# Fitting a minibinder to an NAD-dependent epimerase/dehydratase

The surface this binder covers is a mix of helix, strand and loop, with hydrophobic side chains lying among exposed backbone groups and a few acidic residues. It belongs to an NAD-dependent epimerase/dehydratase family protein from Actinomycetota. The binder has 73 residues and meets the target mostly through the first of its two helices.

Target sequence: MLRYGAFYGPGATDDQLVLVRKGQFPLVGDGTGYASWVHLDDAASATVLAVEQMARGVFNIVDDEPAPESEWLPWLAACAGAKPPMRVPKWLARLLAGDVVVTMMTEGRGFSNAKAKRELGWEPRYPSWRQGFEEGLS

Starting binder sequence: HRRQLRNKLKELFQQIGLLQFAMLVYQVKKKKADDSGGEDDEKEVKKVEKKIARYESRIANKQTQIIEIILSA

Predicted starting complex, target first:
């Protein structure tokens, strides 16, 4: 079983980047919800490896650095040439966007890719979203 | 063969990422529609709900295609 993180890369993040460049993608609350990112190329290469090896068990197909919104969103904005994100208190985000959206943005967990790297021999081209947002969005 | 598999998977992952963000945007639109009153707002809510359901179906379809690729190897 392959469990994929949040996909990023050309095409996948284009609409999110539009909002980020307009300053319309907020940092919600303290930004403590985690995202586990994975670049499109790395998700594809891990899947091919799993298929070729007929891998068994559960693999987290995520980069090396699960991270809170307070870290990845300001960096994404900087890489996109945008102003730092506006912080919106959690209560206001719920009022404006609803509980579903706020839960999705604030209650994520980080996952370890150690099994995928060890058992599949998976070597991500973009080990972290830090390099990936800077070099892998186009 | 291997290159074609990787390219197809990458396309599916790209489409899933884009659709998941679109669904997030429509959840915000649904909240705004739900907060409004009146008969016109009820029609707007149903329109937004259909759009969300269609995005959910499209994502599920792409996920099924990925599973089929994995199982057919």
């Amino acid at each position: 079983m392959l469990r994929y993180g949040a996909f990023y890369g050309p095409g996948a993040t284009d609409d999110q980047l539009v909002l980020v460049r307009k300053g319309q993608f907020p940092l919600v609350g303290d930004g403590t919800g985690y995202a586990s990112w994975v670049h499109l190329d790395d998700a594809a290469s891990a899947t091919v490896l799993a298929v070729e090896q007929m891998a068994r068990g559960v693999f987290n197909i995520v980069d090396d650095e699960p991270a809170p919104e307070s870290e990845w969103l300001p960096w994404l904005a900087a890489c996109a040439g945008a102003k730092p994100p506006m912080r919106v208190p959690k209560w206001l985000a719920r009022l404006l966007a609803g509980d579903v959206v706020v839960t999705m943005m604030t209650e994520g967990r980080g996952f370890s890719n150690a099994k995928a790297k060890r058992e599949l021999g998976w070597e991500p081209r973009y080990p972290s979203w830090r390099q990936g947002f800077e070099e892998g969005l186009s | 063969h291997r290159r074609q598999l990787r390219n197809k998977l990458k396309e599916l992952f790209q489409q899933i990422g884009l659709l998941q963000f679109a669904m997030l945007v429509y959840q915000v639109k649904k909240k705004k529609a739900d907060d409004s009153g009146g008969e016109d707002d009820e029609k707007e809510v149903k329109k937004v709900e259909k759009k969300i359901a269609r995005y959910e179906s499209r994502i599920a379809n792409k996920q099924t295609q990925i599973i089929e690729i994995i199982l057919s190897a």

All structures here are computed, and the binding outcomes are drawn from those models, not from measurements. Each variant is made from the working design, the best so far, and compared with it. Replacements are always in the binder.

## Arg2Lys/Gln14Asn/Leu18Ser

Arg2Lys/Gln14Asn/Leu18Ser would impair recognition of the target. True?

Prediction: True, and severely. The starting binder remains the working design.

Lys2 keeps the salt bridge to target Glu52 but loses Val48, and the small Ser18 gives up target Asp15. Asn14 adds a hydrogen bond to the backbone of target Ala12, which may be too little to offset the lost packing.

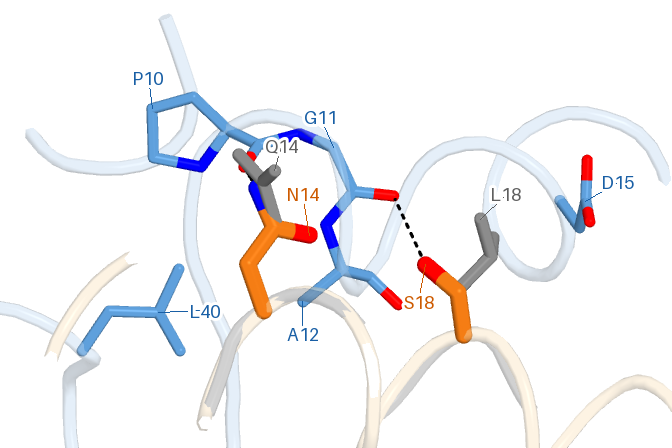
Gln14Asn and Leu18Ser near target Pro10, Gly11, Ala12 and Asp15, with old side chains gray, new ones orange and target residues blue. These views use one predicted model apiece and draw its polar contacts as dashes; a bond that most other predictions lack is treated as absent in the text.

## Gln14Arg/Gly17Gln/Leu18Gln/Val25Met

Up, down or flat: how does Gln14Arg/Gly17Gln/Leu18Gln/Val25Met affect binding?

Prediction: Up. This becomes the working design.

Arg14 preserves the hydrogen bond to the backbone of target Pro10. Gln17 rests against target Phe7 and Ala12, which glycine only grazed. Gln18 trades target Asp15 for a backbone hydrogen bond to Gly11, and Met25 reaches target Leu19, where valine had no lasting contact. Longer side chains plausibly fill gaps, though no single replacement can take the credit.

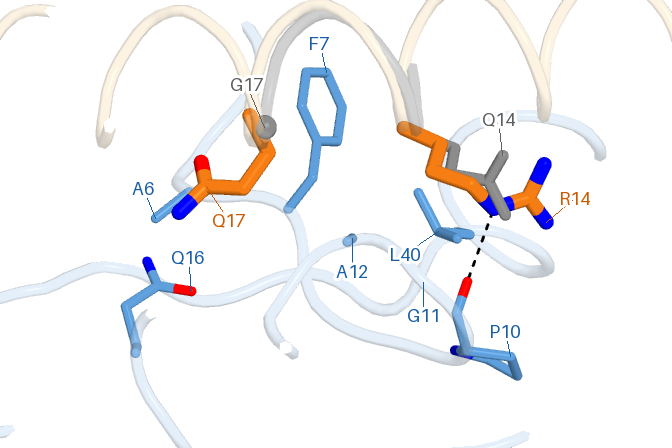
Gln14Arg and Gly17Gln beside target Phe7, Pro10, Gly11, Ala12 and Leu40.

## Phe13Val/Arg14Tyr/Gln17Asn/Phe21Gln

What's the verdict on Phe13Val/Arg14Tyr/Gln17Asn/Phe21Gln?

Prediction: Strongly unfavourable, with much weaker binding.

The binder shifts position. Val13 still touches target Tyr4, Phe7, Ala43 and Ala44, but has no ring to set against the aromatics. Tyr14 loses the bond to target Pro10, and Gln21 leaves target Leu19 and Phe25. Residues 14, 17 and 21 all form new hydrogen bonds, which apparently cannot make up for the lost hydrophobic surface.

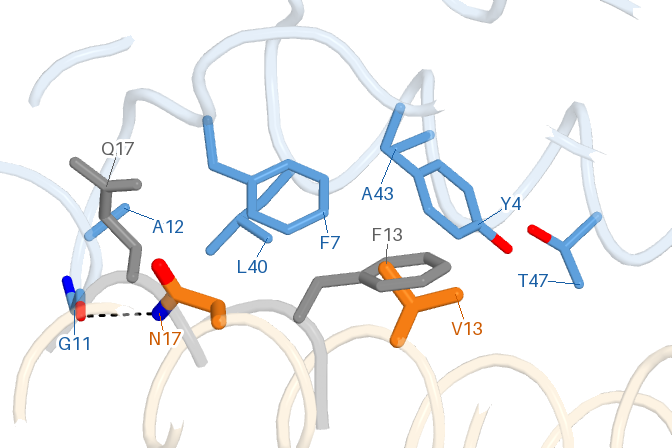
Phe13Val and Gln17Asn with target Tyr4, Phe7, Gly11, Ala12 and Ala43.

## Arg2Ile/Leu9Trp/Arg14Phe/Ile70Glu

Is it true that Arg2Ile/Leu9Trp/Arg14Phe/Ile70Glu would impair recognition?

Prediction: True, recognition would be greatly impaired.

The model finds no reliable placement, so only the old contacts offer clues. Ile2 cannot form a salt bridge with target Glu52, nor can the Phe14 side chain bond to target Pro10. Trp9 may crowd target Thr47, and Glu70 puts a charge where isoleucine met target Leu2, Thr47 and Val51.

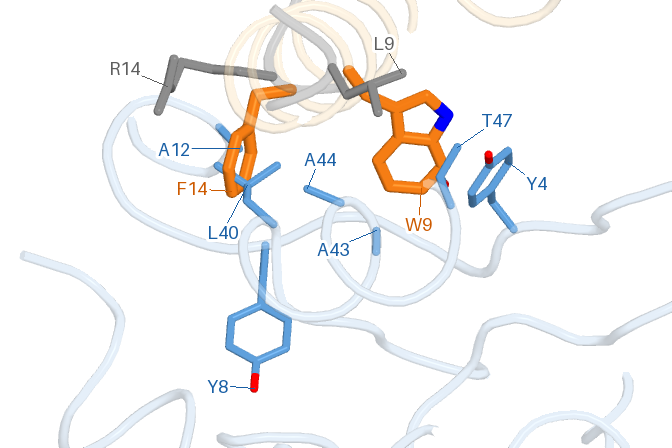
Arg14Phe and Leu9Trp laid onto the earlier design's pose, near target Tyr4, Ala12, Leu40 and Thr47.

## Arg6Asn/Phe13Met/Phe21Ser/Met25Val

Does binding go up, go down or stay flat with Arg6Asn/Phe13Met/Phe21Ser/Met25Val?

Prediction: Down, by a lot.

Met13 keeps phenylalanine's neighbours, but Ser21 abandons target Asp15, Gln16, Leu19 and Phe25. Asn6 loses a backbone bond to target Asp41, and Val25 moves from target Leu19 to Val100 and Met104 as the binder shifts. Removing two rings may leave the helix poorly anchored.

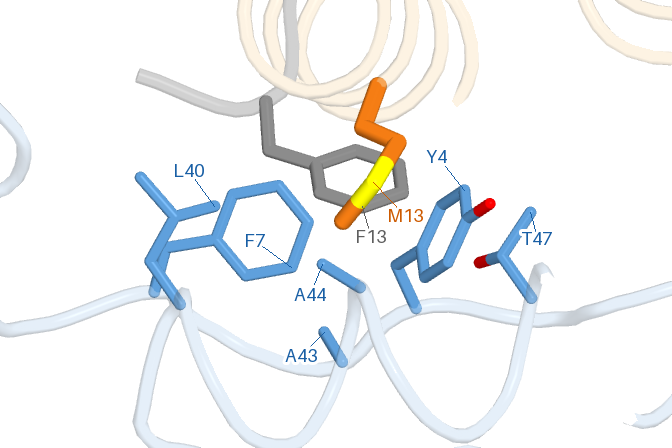
Phe13Met among target Tyr4, Phe7, Ala43 and Ala44.

## Leu9Met/Arg14Lys/Phe21Leu/Lys32Arg

How does Leu9Met/Arg14Lys/Phe21Leu/Lys32Arg fare?

Prediction: Very unfavourably, with far weaker binding.

Each replacement looks conservative, yet together they leave the binder's position uncertain. Leu21 offers target Leu19 and Phe25 less surface, and Lys14 lacks the arginine group that can bond to target Pro10. Either could matter, but there are no dependable new contacts to tell.

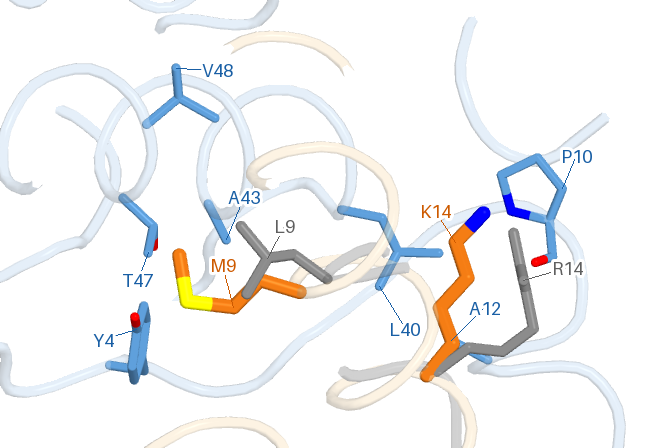
Arg14Lys and Leu9Met laid onto the earlier design's pose, near target Pro10, Ala12, Leu40 and Thr47.

## Arg14Lys/Gln18Met/Leu24Tyr

Arg14Lys/Gln18Met/Leu24Tyr would impair recognition of the target. True?

Prediction: True, recognition would be impaired.

Lys14 still lies against target Gly11, Ala12 and Leu40 but loses the hydrogen bond to Pro10, while Met18 loses the one to Gly11. Tyr24 keeps target Met104 and lets go of Val101. The loop's exposed backbone seems to need well-placed polar partners, although residue 24 may share the blame.

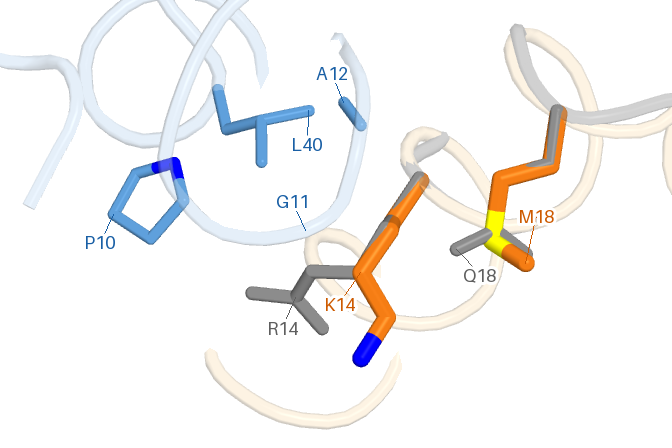
Arg14Lys and Gln18Met beside target Pro10, Gly11, Ala12 and Leu40.

## Arg2Val/Phe13Tyr/Leu24Tyr/Ile70Val

Up, down or flat for Arg2Val/Phe13Tyr/Leu24Tyr/Ile70Val?

Prediction: Sharply down.

No trustworthy binding arrangement emerges. Val2 removes the charge that paired with target Glu52, and Val70 shortens a hydrophobic contact. Tyr13 adds a hydroxyl that may be hard to house among target Tyr4, Phe7, Ala43 and Ala44. Their effects cannot be separated from that of Tyr24.

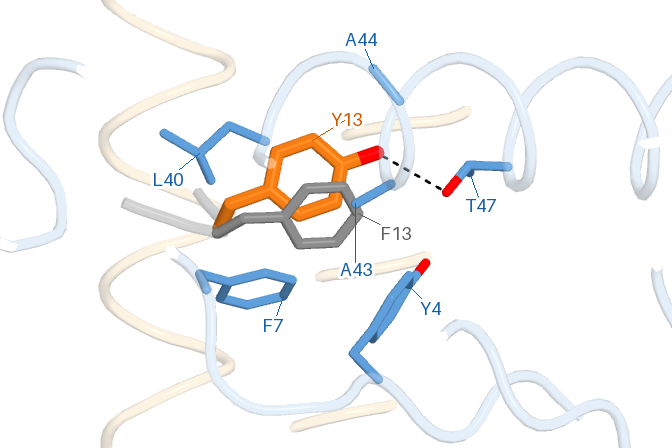
Phe13Tyr with target Tyr4, Phe7, Ala43 and Ala44.

## Phe13Ile/Met25Ile/Val28Asn

What's the verdict on Phe13Ile/Met25Ile/Val28Asn?

Prediction: Unfavourable, with much weaker binding.

Ile13 keeps the old neighbours and adds target Thr47, but the binder shifts and Ile25 leaves target Leu19 for Val100 and Met104. Polar Asn28 loses valine's hold on target Ala97 and Val101. All three smaller side chains tried at 13 have come with a shift, suggesting that the ring helps seat the helix.

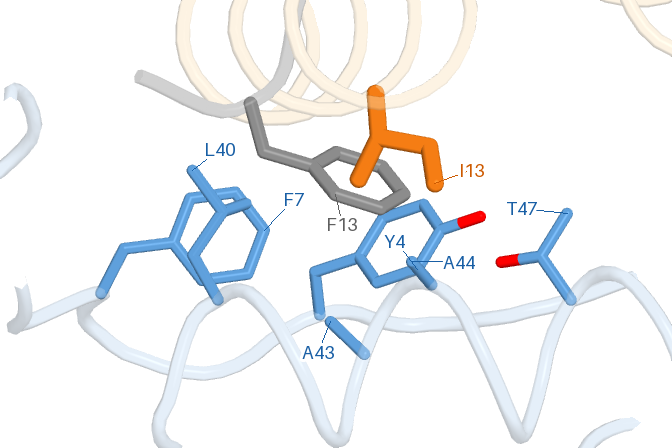
Phe13Ile with target Tyr4, Phe7, Ala43, Ala44 and Thr47.

## Gln17Ser/Leu24Phe/Gln27Tyr/Lys31Gln

Would Gln17Ser/Leu24Phe/Gln27Tyr/Lys31Gln impair recognition?

Prediction: No, recognition stays about steady. The working design is kept.

Ser17 retains its packing and bonds to the backbone of target Ala12. Phe24 adds target Met105 and Tyr27 adds Met104, while Gln31 loses the backbone bond to target Leu95. Gains and losses may cancel, or these positions may simply be tolerant.

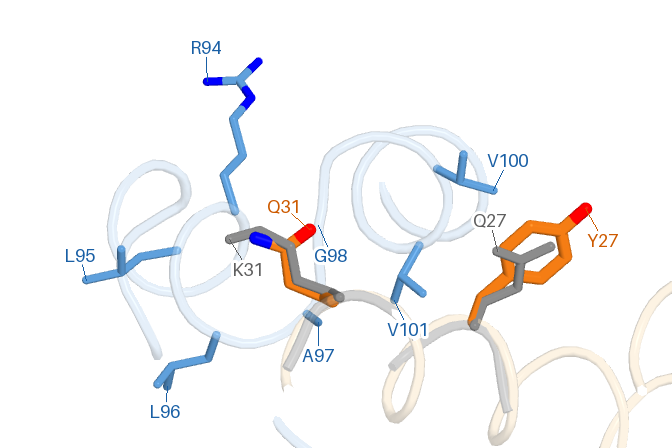
Lys31Gln and Gln27Tyr near target Leu95, Ala97, Gly98 and Val100.

## Gln27His/Ser36Ala/Ile67Ala

Up, down or flat: how does Gln27His/Ser36Ala/Ile67Ala affect binding?

Prediction: Up. This becomes the working design.

His27 touches target Val100 just as glutamine did, and residues 36 and 67 make no lasting target contact before or after, so their contacts do not explain the gain. Alanine favours helices and might steady the binder's fold. In this model, binder Arg6 bonds to target Ser45 and binder Ile66 touches target Tyr4.

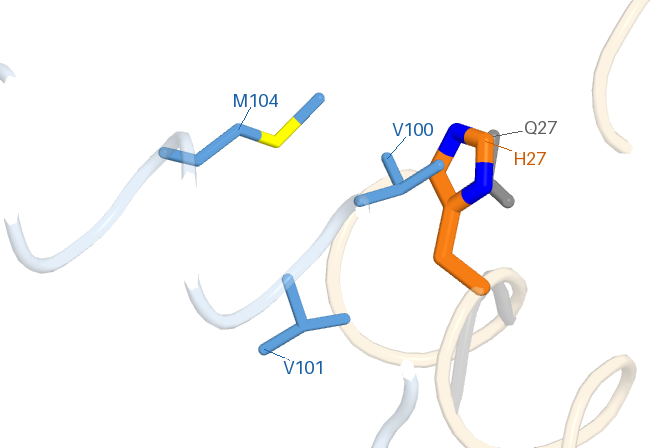
Gln27His beside target Val100, Val101 and Met104.

## Arg6Ile/Leu24Met/Ile66Val

What's the verdict on Arg6Ile/Leu24Met/Ile66Val?

Prediction: Neutral. Binding is about unchanged, and the variant is not carried forward.

Ile6 exchanges the hydrogen bond to target Ser45 for hydrophobic contact with Val48, perhaps an even trade. Met24 preserves contact with target Val101 and Met104, as Val66 does with target Tyr4.

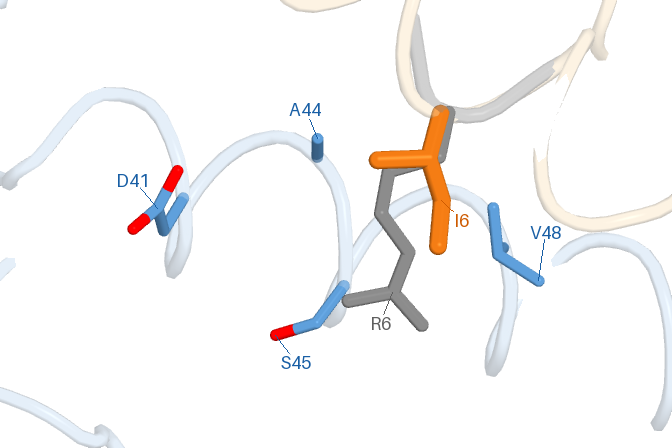
Arg6Ile near target Asp41, Ala44, Ser45 and Val48.

## Lys10Phe/Phe21Leu/Val28Phe

Lys10Phe/Phe21Leu/Val28Phe would impair recognition of the target. True?

Prediction: True, and by a wide margin.

Phe10 forfeits the salt bridge to target Asp41, and Leu21 falls short of target Leu19 and Phe25. The bulkier Phe28 finds no new partners. Binder Met25 also loses target Leu19, and binder Arg14 its bond to target Pro10, so the disturbance appears to spread along the helix.

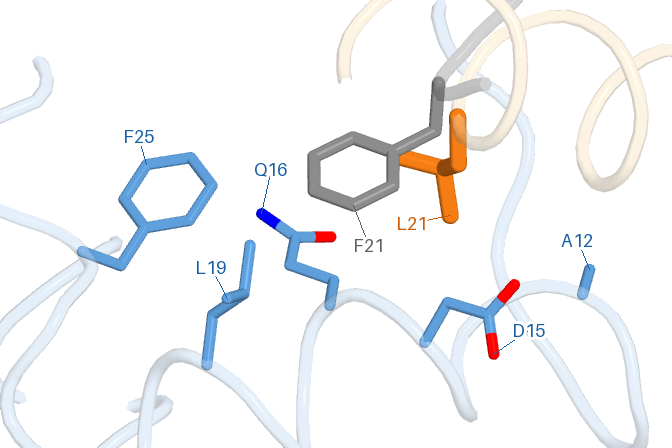
Phe21Leu with target Asp15, Gln16, Leu19 and Phe25.

## Arg6Ile/Lys31Gln/Ile66Val

Does Arg6Ile/Lys31Gln/Ile66Val send binding up or down, or leave it flat?

Prediction: Roughly flat. The working design stays.

Ile6 again swaps target Ser45 for Val48, and Val66 keeps target Tyr4. This time Gln31 holds the backbone bond to target Leu95 and also touches Leu96. An amide can donate a hydrogen bond as lysine does, so the charge at 31 seems dispensable.

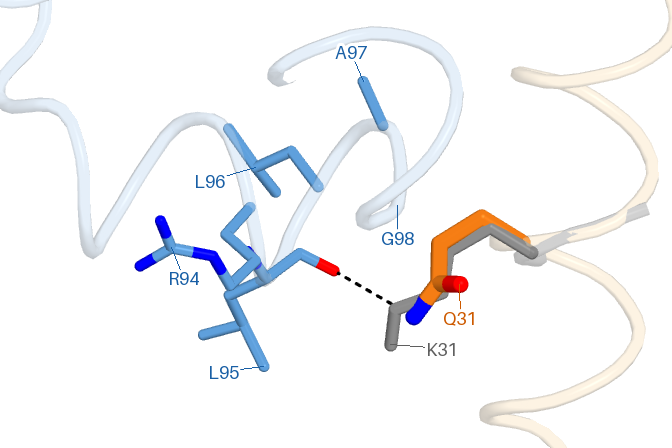
Lys31Gln beside target Leu95, Leu96, Ala97 and Gly98.

## Phe21Ile/Leu24Lys/Ile66Val

How does Phe21Ile/Leu24Lys/Ile66Val fare?

Prediction: Unfavourably, with weaker binding.

Ile21 keeps only target Asp15, losing Gln16, Leu19 and Phe25. Lys24 still meets target Val101 and Met104, but brings a charge to hydrophobic neighbours. Val66 has appeared in two neutral variants, so the other two replacements are the likelier causes.

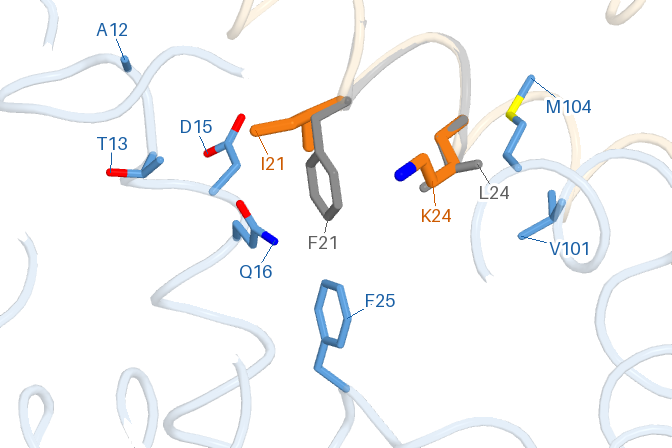
Phe21Ile and Leu24Lys with target Asp15, Gln16, Phe25, Val101 and Met104.

## Arg2Tyr/Arg6Val/Lys10Tyr/Lys31Gln

Is it true that Arg2Tyr/Arg6Val/Lys10Tyr/Lys31Gln would impair recognition?

Prediction: True, recognition would suffer.

Tyr2 and Tyr10 still touch the target, but the salt bridges to its Glu52 and Asp41 are gone. Val6 and Gln31 lose hydrogen bonds to target Ser45 and Leu95. Neutral variants have gone without each of those bonds, which points to the salt bridges as the costlier loss.

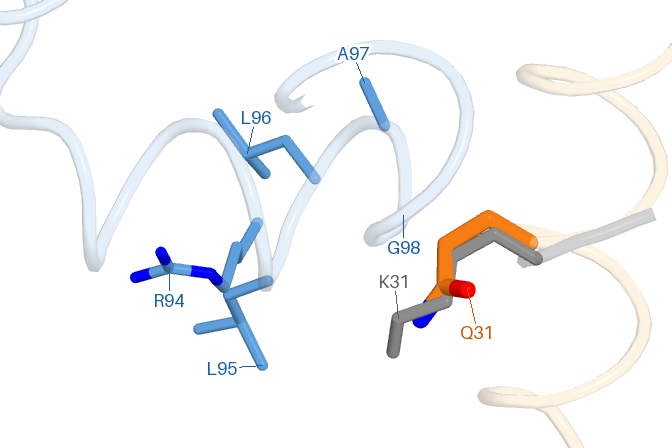
Lys31Gln near target Arg94, Leu95, Ala97 and Gly98.

## Arg2Phe/Phe13Trp/Gln18Phe

Up, down or flat for Arg2Phe/Phe13Trp/Gln18Phe?

Prediction: Steeply down.

The model cannot place this binder with any certainty. Phe2 cannot pair with the charge of target Glu52, and the Phe18 side chain cannot bond to target Gly11. Trp13 may be too large for the space between target Tyr4, Phe7, Ala43 and Ala44.

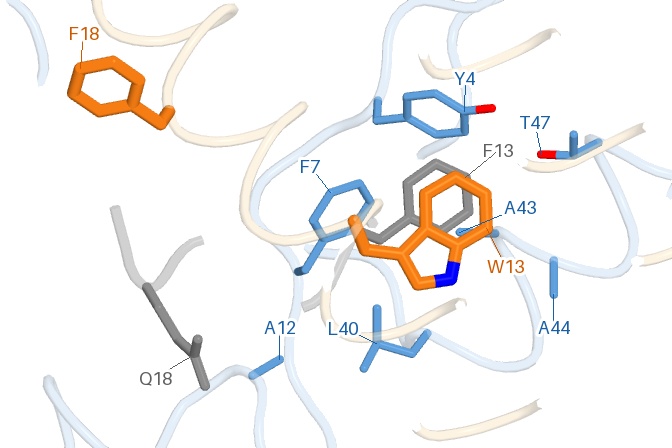
Phe13Trp and Gln18Phe near target Tyr4, Phe7, Ala12, Ala43 and Ala44.

## What this target wants from a binder

The best design overall carries Gln14Arg/Gly17Gln/Leu18Gln/Val25Met and Gln27His/Ser36Ala/Ile67Ala. It is predicted to bind far better than the starting binder, with a confidently modelled interface.

Final binder sequence: HRRQLRNKLKELFRQIQQLQFAMLMYHVKKKKADDAGGEDDEKEVKKVEKKIARYESRIANKQTQIAEIILSA

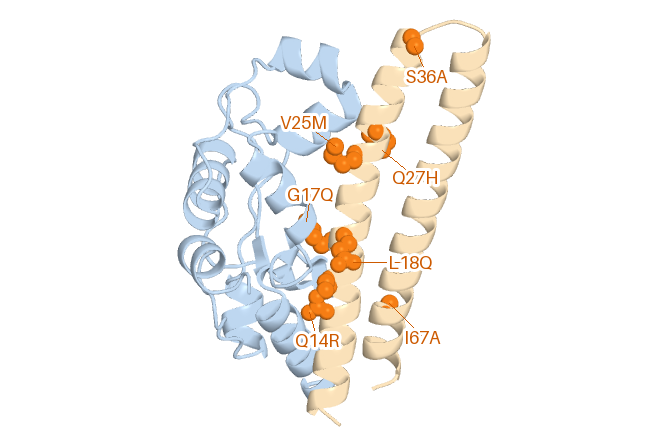
The final complex, target pale blue and binder pale orange, with side chains that differ from the start shown as orange spheres.

Replacements always came in groups, so each position's role is an inference. The predictions favour two phenylalanine anchors on the binder: Phe13 against target Tyr4, Phe7, Ala43 and Ala44, and Phe21 against target Asp15, Gln16, Leu19 and Phe25. Every variant that changed either fared worse.

They also favour binder Arg2 and Lys10 opposite target Glu52 and Asp41, and hydrogen-bond donors, Arg14 and Gln18, along the target's Pro10–Gly11 backbone. Binder residue 17 appears to suit a polar side chain that fills the gap by target Phe7 and Ala12. Hydrophobic side chains complete the modelled interface, with binder Met25 reaching target Leu19, Leu24 and Val28 meeting target Val101, and Leu9 and Ile70 covering target Thr47.

Binder positions 6, 27, 31 and 66 allow some variety, and 24 accepts phenylalanine or methionine. The predictions argue against resizing the anchors or adding polarity to them, removing the salt bridges, putting hydrophobic side chains at 14 or 18, and placing polar or charged ones at 24, 28 or 70.